# Minibinder variants against holo-[acyl-carrier-protein] synthase

The target is holo-[acyl-carrier-protein] synthase from Petrotoga mobilis.

Target sequence: MIRGIGVDIVKVDRINEKNVQKILSQKEKEIYDTFKGQKRKKEYAAGRFAVKESLIKCFKRFIPYSQITVLNKQSGEPYLDEESVKYLFEKFGGNGTIHISIAHEREFAVATAVVIDED

Starting binder: MNLTRTEKLDLMVTLMAQVAKKMLSLNDEESEKELQKLDKSLKKIGKTKKAREMAIDLFKAALQ

Modelled complex:
Amino acid sequence: MIRGIGVDIVKVDRINEKNVQKILSQKEKEIYDTFKGQKRKKEYAAGRFAVKESLIKCFKRFIPYSQITVLNKQSGEPYLDEESVKYLFEKFGGNGTIHISIAHEREFAVATAVVIDED
Amino acid sequence: MNLTRTEKLDLMVTLMAQVAKKMLSLNDEESEKELQKLDKSLKKIGKTKKAREMAIDLFKAALQ
């Protein structure tokens, strides 16, 4: 059963060095720091921000951004790390799965999320 | 091609992200056409009428 669906859109230019520190988890900050260009850094952070906003829309509850880590598979596909999924279900109850996607346009990052409850 | 439940859900979020991306540059009429395409795609991968309506209603609220 779908608990919630979320979509969020973030303008990449809204990311700066001040707000990125509030958006990213520690693991995400380490990855962010490996990028050589400001464009790539802003796109990365915008995508993560859009995911976290989409998750808030799914749960309809406050989620601290730094508690959520979005990683990429070797295919490039984004996913929440196991600790983030565990945190969310421990905090909000239930058991299930979380599915996310990120798409980039030159000016925007778009994310979607679907939270599934398992009976 | 038989998709697992997880693969269908991953495809659903991917399709929704692509529609949202397209809608950034579309007017309302064009956006409605993209939502109709999304509905057909979700039906093709076996999503129930209720699941499809939840996804479409999310985007329709954004158009208003």

No binder here has been made or tested; all structures and binding effects are computed predictions.

## 1. L24S

Variant L24S is predicted to be affinity-lowering relative to the starting binder, which remains the template, the best design so far. On binder helix 1, L24 rests against target I9 and F108. The serine variant cannot be placed reliably, but a small polar side chain probably covers this hydrophobic patch poorly.

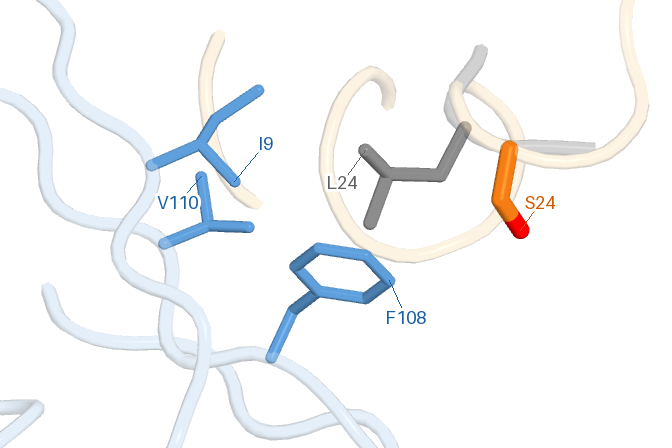
L24S overlaid on the template's pose, with the old side chain in gray, the new one in orange and target I9, F108 and V110 in blue. Here and below, any dashes link polar atoms that lie close in one sampled model; the text follows the consensus of the predictions, so the two can differ.

## 2. A17H

With A17H, the binder's predicted affinity for the target falls. A17, on helix 1, grazes target S101, A103, V110 and T112. The histidine variant has no dependable binding pose; its ring may be too large for a spot so near the target's strands.

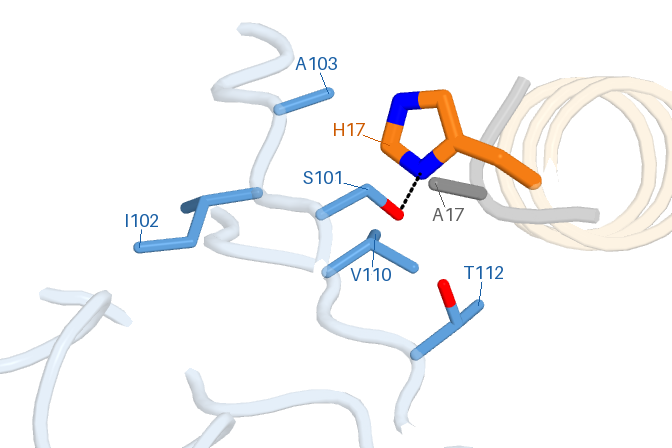
A17H with target S101, I102, A103, V110 and T112.

## 3. M16Y

In silico, M16Y should lower affinity for the target. M16, on helix 1, lies against target I5 and T112. The placement of the tyrosine variant is uncertain, though a rigid aromatic ring plausibly fits this surface less well than flexible methionine.

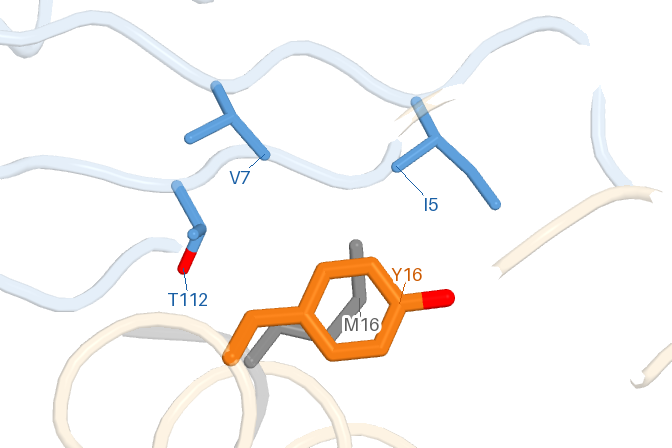
M16Y with target I5, V7 and T112.

## 4. T6N

The T6N variant far outperforms the template in predicted binding. Near the start of helix 1, T6 only brushes target H99, whereas N6 settles against it. Asparagine reaches farther than threonine, which may let its flat amide meet the histidine ring. This variant becomes the template.

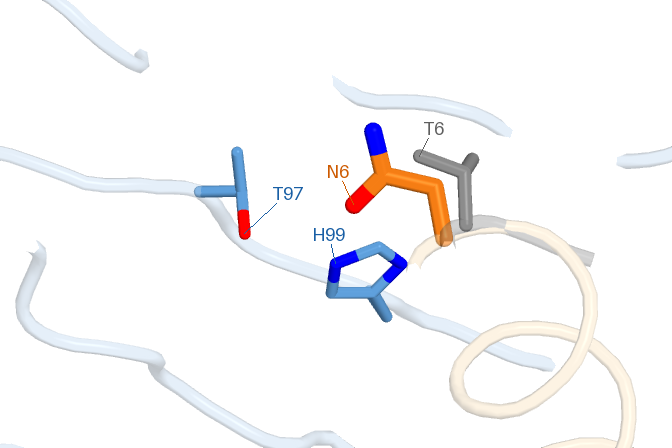
T6N with target T97 and H99.

## 5. A51M

Variant A51M is predicted to be strongly affinity-lowering. On helix 3, A51 makes marginal contact with target I2, and methionine packs more fully against that residue. The added hydrophobic contact looks favorable, so the contacts do not explain the loss.

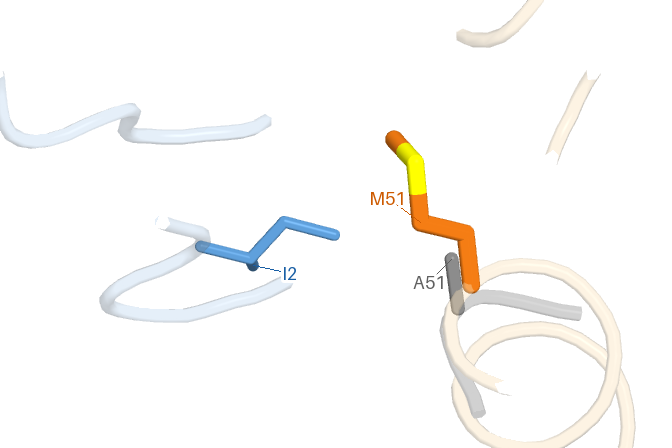
A51M beside target I2.

## 6. D10S

With D10S, computed affinity falls sharply. D10, on helix 1, hydrogen-bonds to target H99 while sitting near the negative charge of target E77. Serine removes the like-charge pairing but only skims both residues. The lost hydrogen bond appears to matter more than any relief from repulsion.

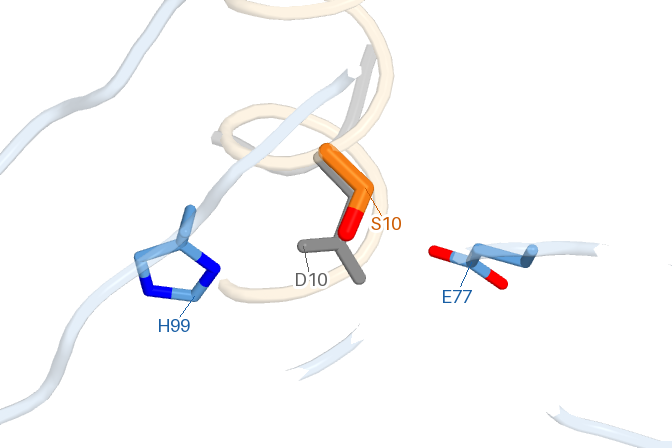
D10S with target E77 and H99.

## 7. V13A

In silico, V13A should weaken binding. From the middle of helix 1, V13 contacts target H99, I100, S101, A113 and V114, and its backbone hydrogen-bonds to target T112. Alanine retains that bond but packs against only H99 and I100. Binder M12 picks up target I2, which apparently does not compensate in this template.

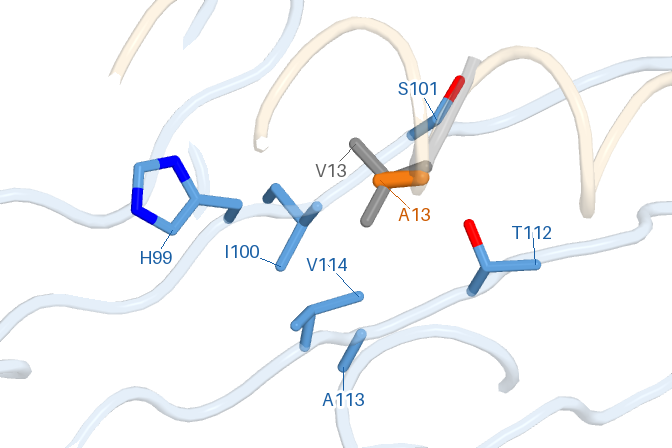
V13A with target H99 to S101 and T112 to V114.

## 8. D10Y

The D10Y variant's modelled binding falls far below the template's. No trustworthy pose emerges, so the tyrosine's contacts are unknown. A bulky, neutral ring probably cannot reproduce the short aspartate's hydrogen bond to target H99.

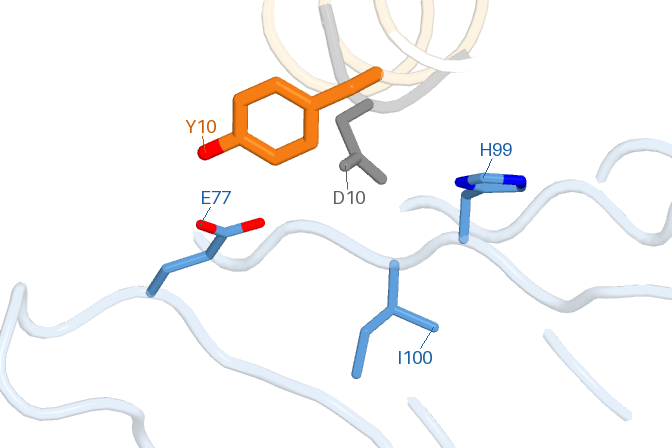
D10Y with target E77, H99 and I100.

## 9. A17S

Variant A17S is annotated as affinity-lowering in the prediction. Serine replaces alanine's light contacts with hydrogen bonds to target S101 and T112. Meanwhile, binder V13 trades its backbone hydrogen bond to target T112 for packing and loses target A113. The new bonds may not repay that rearrangement and the cost of stripping water from a hydroxyl.

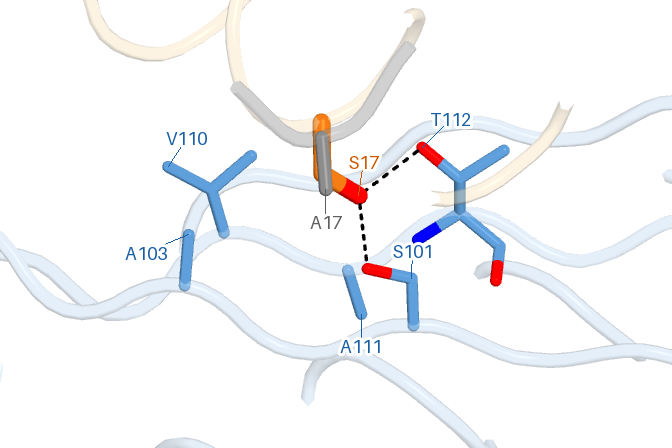
A17S with target S101, A103, V110, A111 and T112.

## 10. D10K

With D10K, predicted affinity drops steeply. Lysine forms a salt bridge with target E77, but it also approaches the positively charged target K73. The hydrogen bond to target H99 disappears, as does the packing of binder N6 against that ring. The salt bridge seems a poor exchange for the interactions around the histidine.

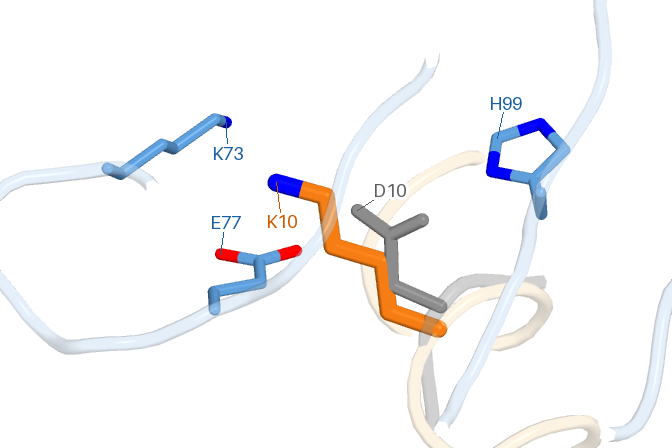
D10K with target K73, E77 and H99.

## 11. D10L

In silico, D10L should greatly lower affinity. The variant's binding geometry is unresolved. Leucine resembles aspartate in its branching, but its side chain cannot hydrogen-bond to target H99, suggesting that shape alone is insufficient here.

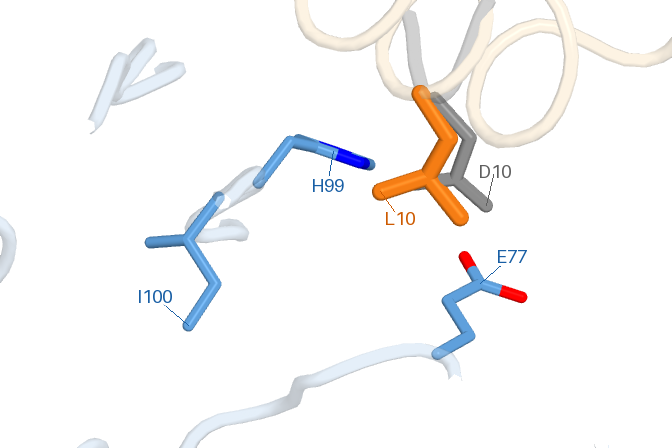
D10L overlaid on the template's pose, with target E77, H99 and I100.

## 12. L58A

The L58A variant's predicted binding far outperforms the template's. In the template, L58 on helix 3 leans on target I5. Alanine keeps that contact and adds target G6, while binder A20 on helix 1 gains target V110. Glycine leaves the target's backbone exposed, and a smaller side chain may let the helices seat closer to it. L58A joins T6N in the template.

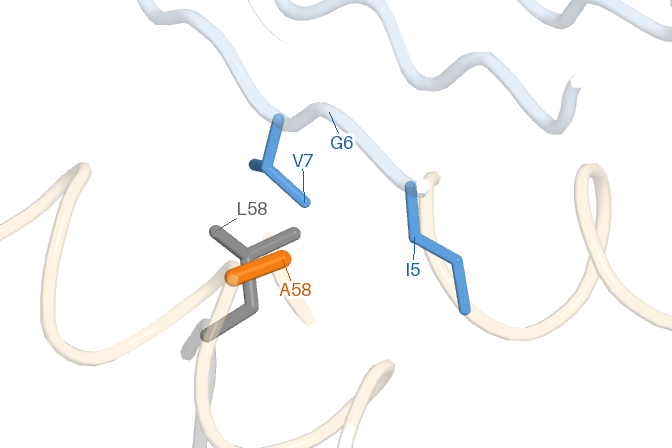
L58A with target I5, G6 and V7.

## 13. V13T

Variant V13T is computed to be affinity-lowering. Threonine preserves the backbone hydrogen bond to target T112 and the packing against target H99, I100 and V114, but loses target S101 and A113. Binder M12 also loses target V114. Since threonine nearly matches valine in shape, the likely cost is a hydroxyl in a closely packed site.

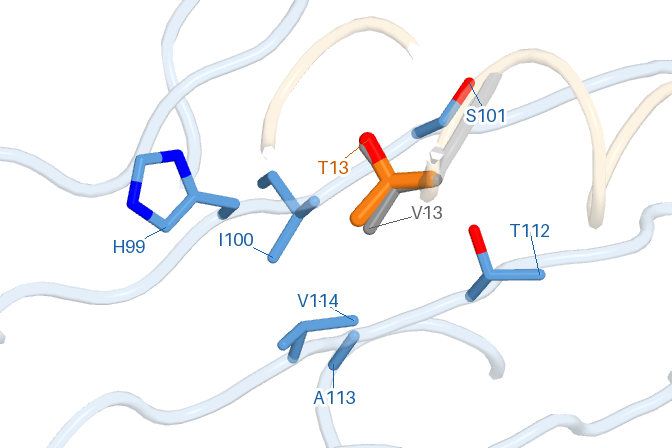
V13T with target H99 to S101 and T112 to V114.

## 14. V13A

With V13A, now on the T6N/L58A template, predicted affinity stays about where it was. As before, alanine gives up target S101, A113 and V114, keeps the backbone hydrogen bond, and comes with a contact between binder M12 and target I2. These contacts do not explain the milder outcome, although L58A may make the interface more tolerant. The template keeps valine.

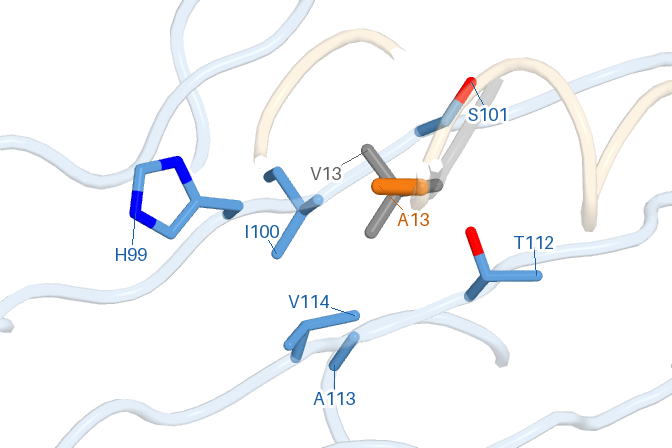
V13A with target H99, I100, S101, T112, A113 and V114.

## 15. L24R

In silico, L24R should lower affinity substantially. In this template, L24 contacts target I9, E105 and F108, and its backbone hydrogen-bonds to target R106. Arginine keeps only I9 and F108 and forms no salt bridge with E105. Together with L24S, this suggests that the patch prefers a nonpolar partner.

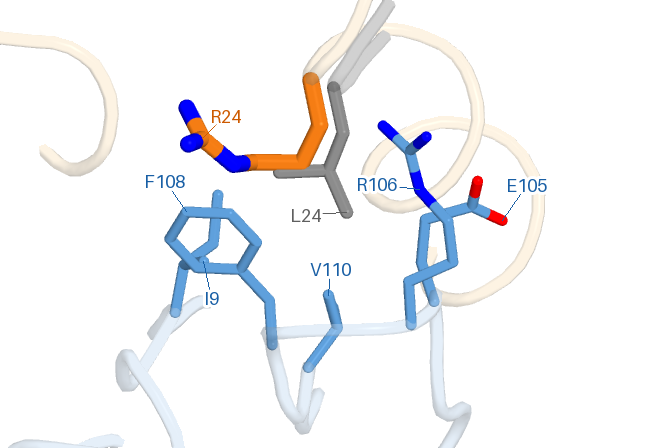
L24R with target I9, E105, R106, F108 and V110.

## 16. D10P

The D10P variant underperforms the template by a wide margin in predicted binding. The hydrogen bond to target H99 gives way to a glancing contact, binder N6 comes off that histidine, and binder V13 loses target A113. Proline may also distort helix 1, but like the other replacements here, it probably suffers from lacking aspartate's bond.

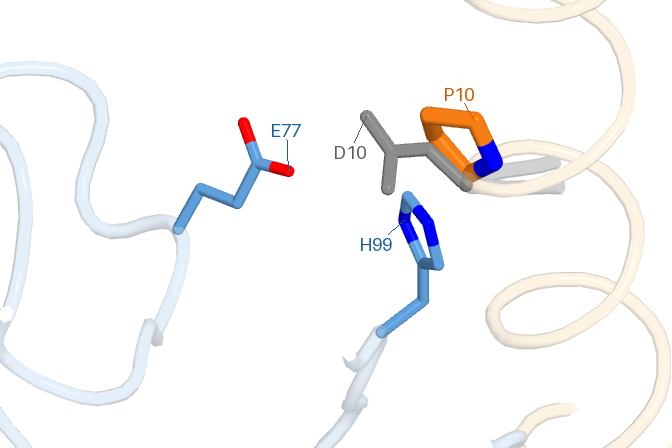
D10P with target E77 and H99.

## 17. L9Y

Variant L9Y is predicted to be roughly affinity-preserving. Binder L9, on helix 1, sits against target H99 and I116. Tyrosine maintains both contacts and extends to target I2. The site seems to have room for a ring without rewarding it, and leucine stays in the template.

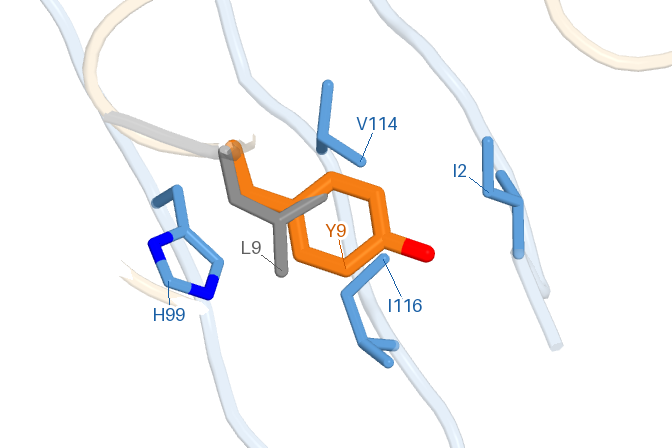
L9Y with target I2, H99, V114 and I116.

## 18. R5L

With R5L, the expected affinity falls. Binder R5, early in helix 1, forms a salt bridge with E118 in a target loop, whereas leucine finds no lasting partner. A long, positively charged side chain appears to suit this acidic spot.

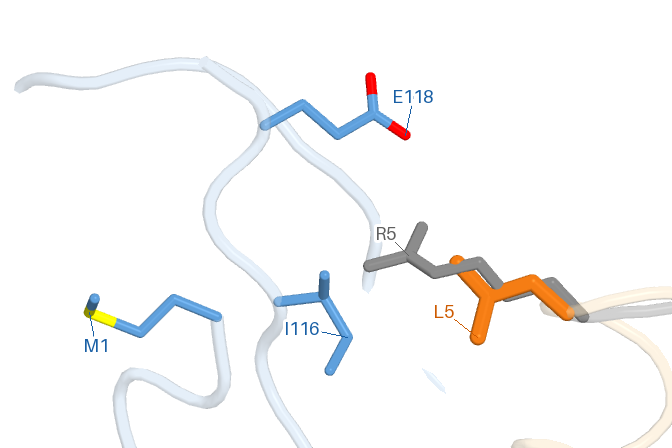
R5L with target M1, I116 and E118.

## 19. F59I

In silico, F59I should raise affinity for the target. F59, on helix 3, presses against target V7, which isoleucine only grazes. Binder A62 gains target I9, while binder A20 loses target V110 and binder L24 loses target E105. The contact changes are mixed, but removing the ring may let the end of helix 3 sit better. F59I is carried forward.

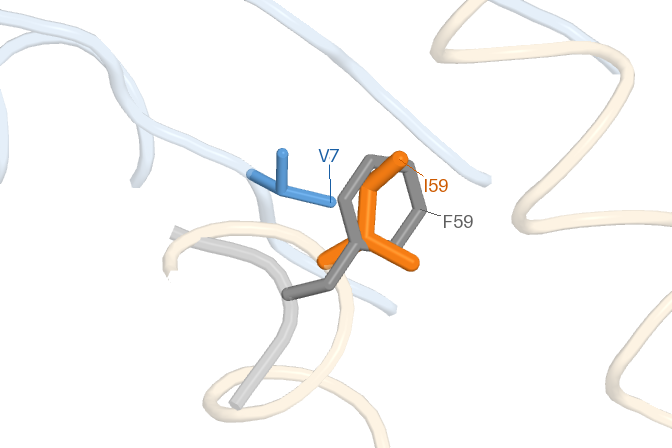
F59I beside target V7.

## Final design

The best design of the series is T6N/L58A/F59I. It is predicted to bind far better than the starting binder, and its interface is modelled with confidence.

Final sequence: MNLTRNEKLDLMVTLMAQVAKKMLSLNDEESEKELQKLDKSLKKIGKTKKAREMAIDAIKAALQ

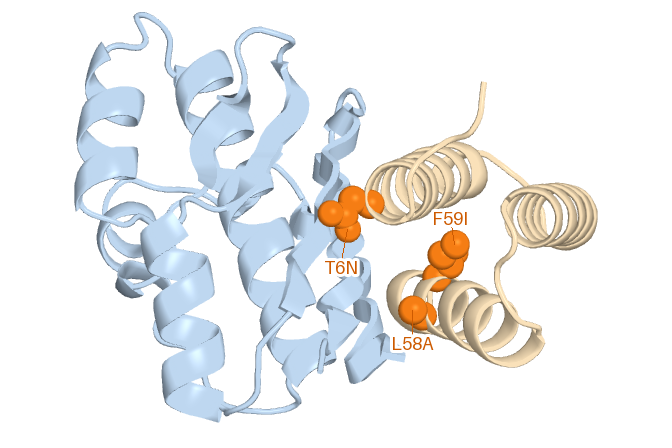
The final complex, with the target in pale blue, the binder in pale orange and the T6N/L58A/F59I side chains as orange spheres.

## What this target wants from a binder

The predictions favor two helices lying closely across the target's strands. On helix 1, the polar contacts center on target H99, with binder N6 against the ring and binder D10 hydrogen-bonded to it. Every replacement tried for D10 brings a large predicted loss, even one that pairs with target E77. Arginine is favored over leucine at binder position 5, opposite target E118.

The rest of helix 1 supplies mostly nonpolar packing. The favored binder residues are leucine or tyrosine at 9, valine at 13, methionine at 16, alanine at 17 and leucine at 24, the last covering target I9 and F108. Alanine at 13 is tolerated only in the template carrying L58A. The models disfavor the polar replacements tried at 13, 17 and 24, and tyrosine at 16.

On helix 3, binder M54, A58, A62 and L63 cover the hydrophobic run of target I2, I5, V7 and I9. Here the predictions favor limited bulk: alanine over methionine at binder position 51, alanine over leucine at 58, and isoleucine over phenylalanine at 59. Across the interface, they caution against adding a local contact at the expense of those that neighboring residues already make.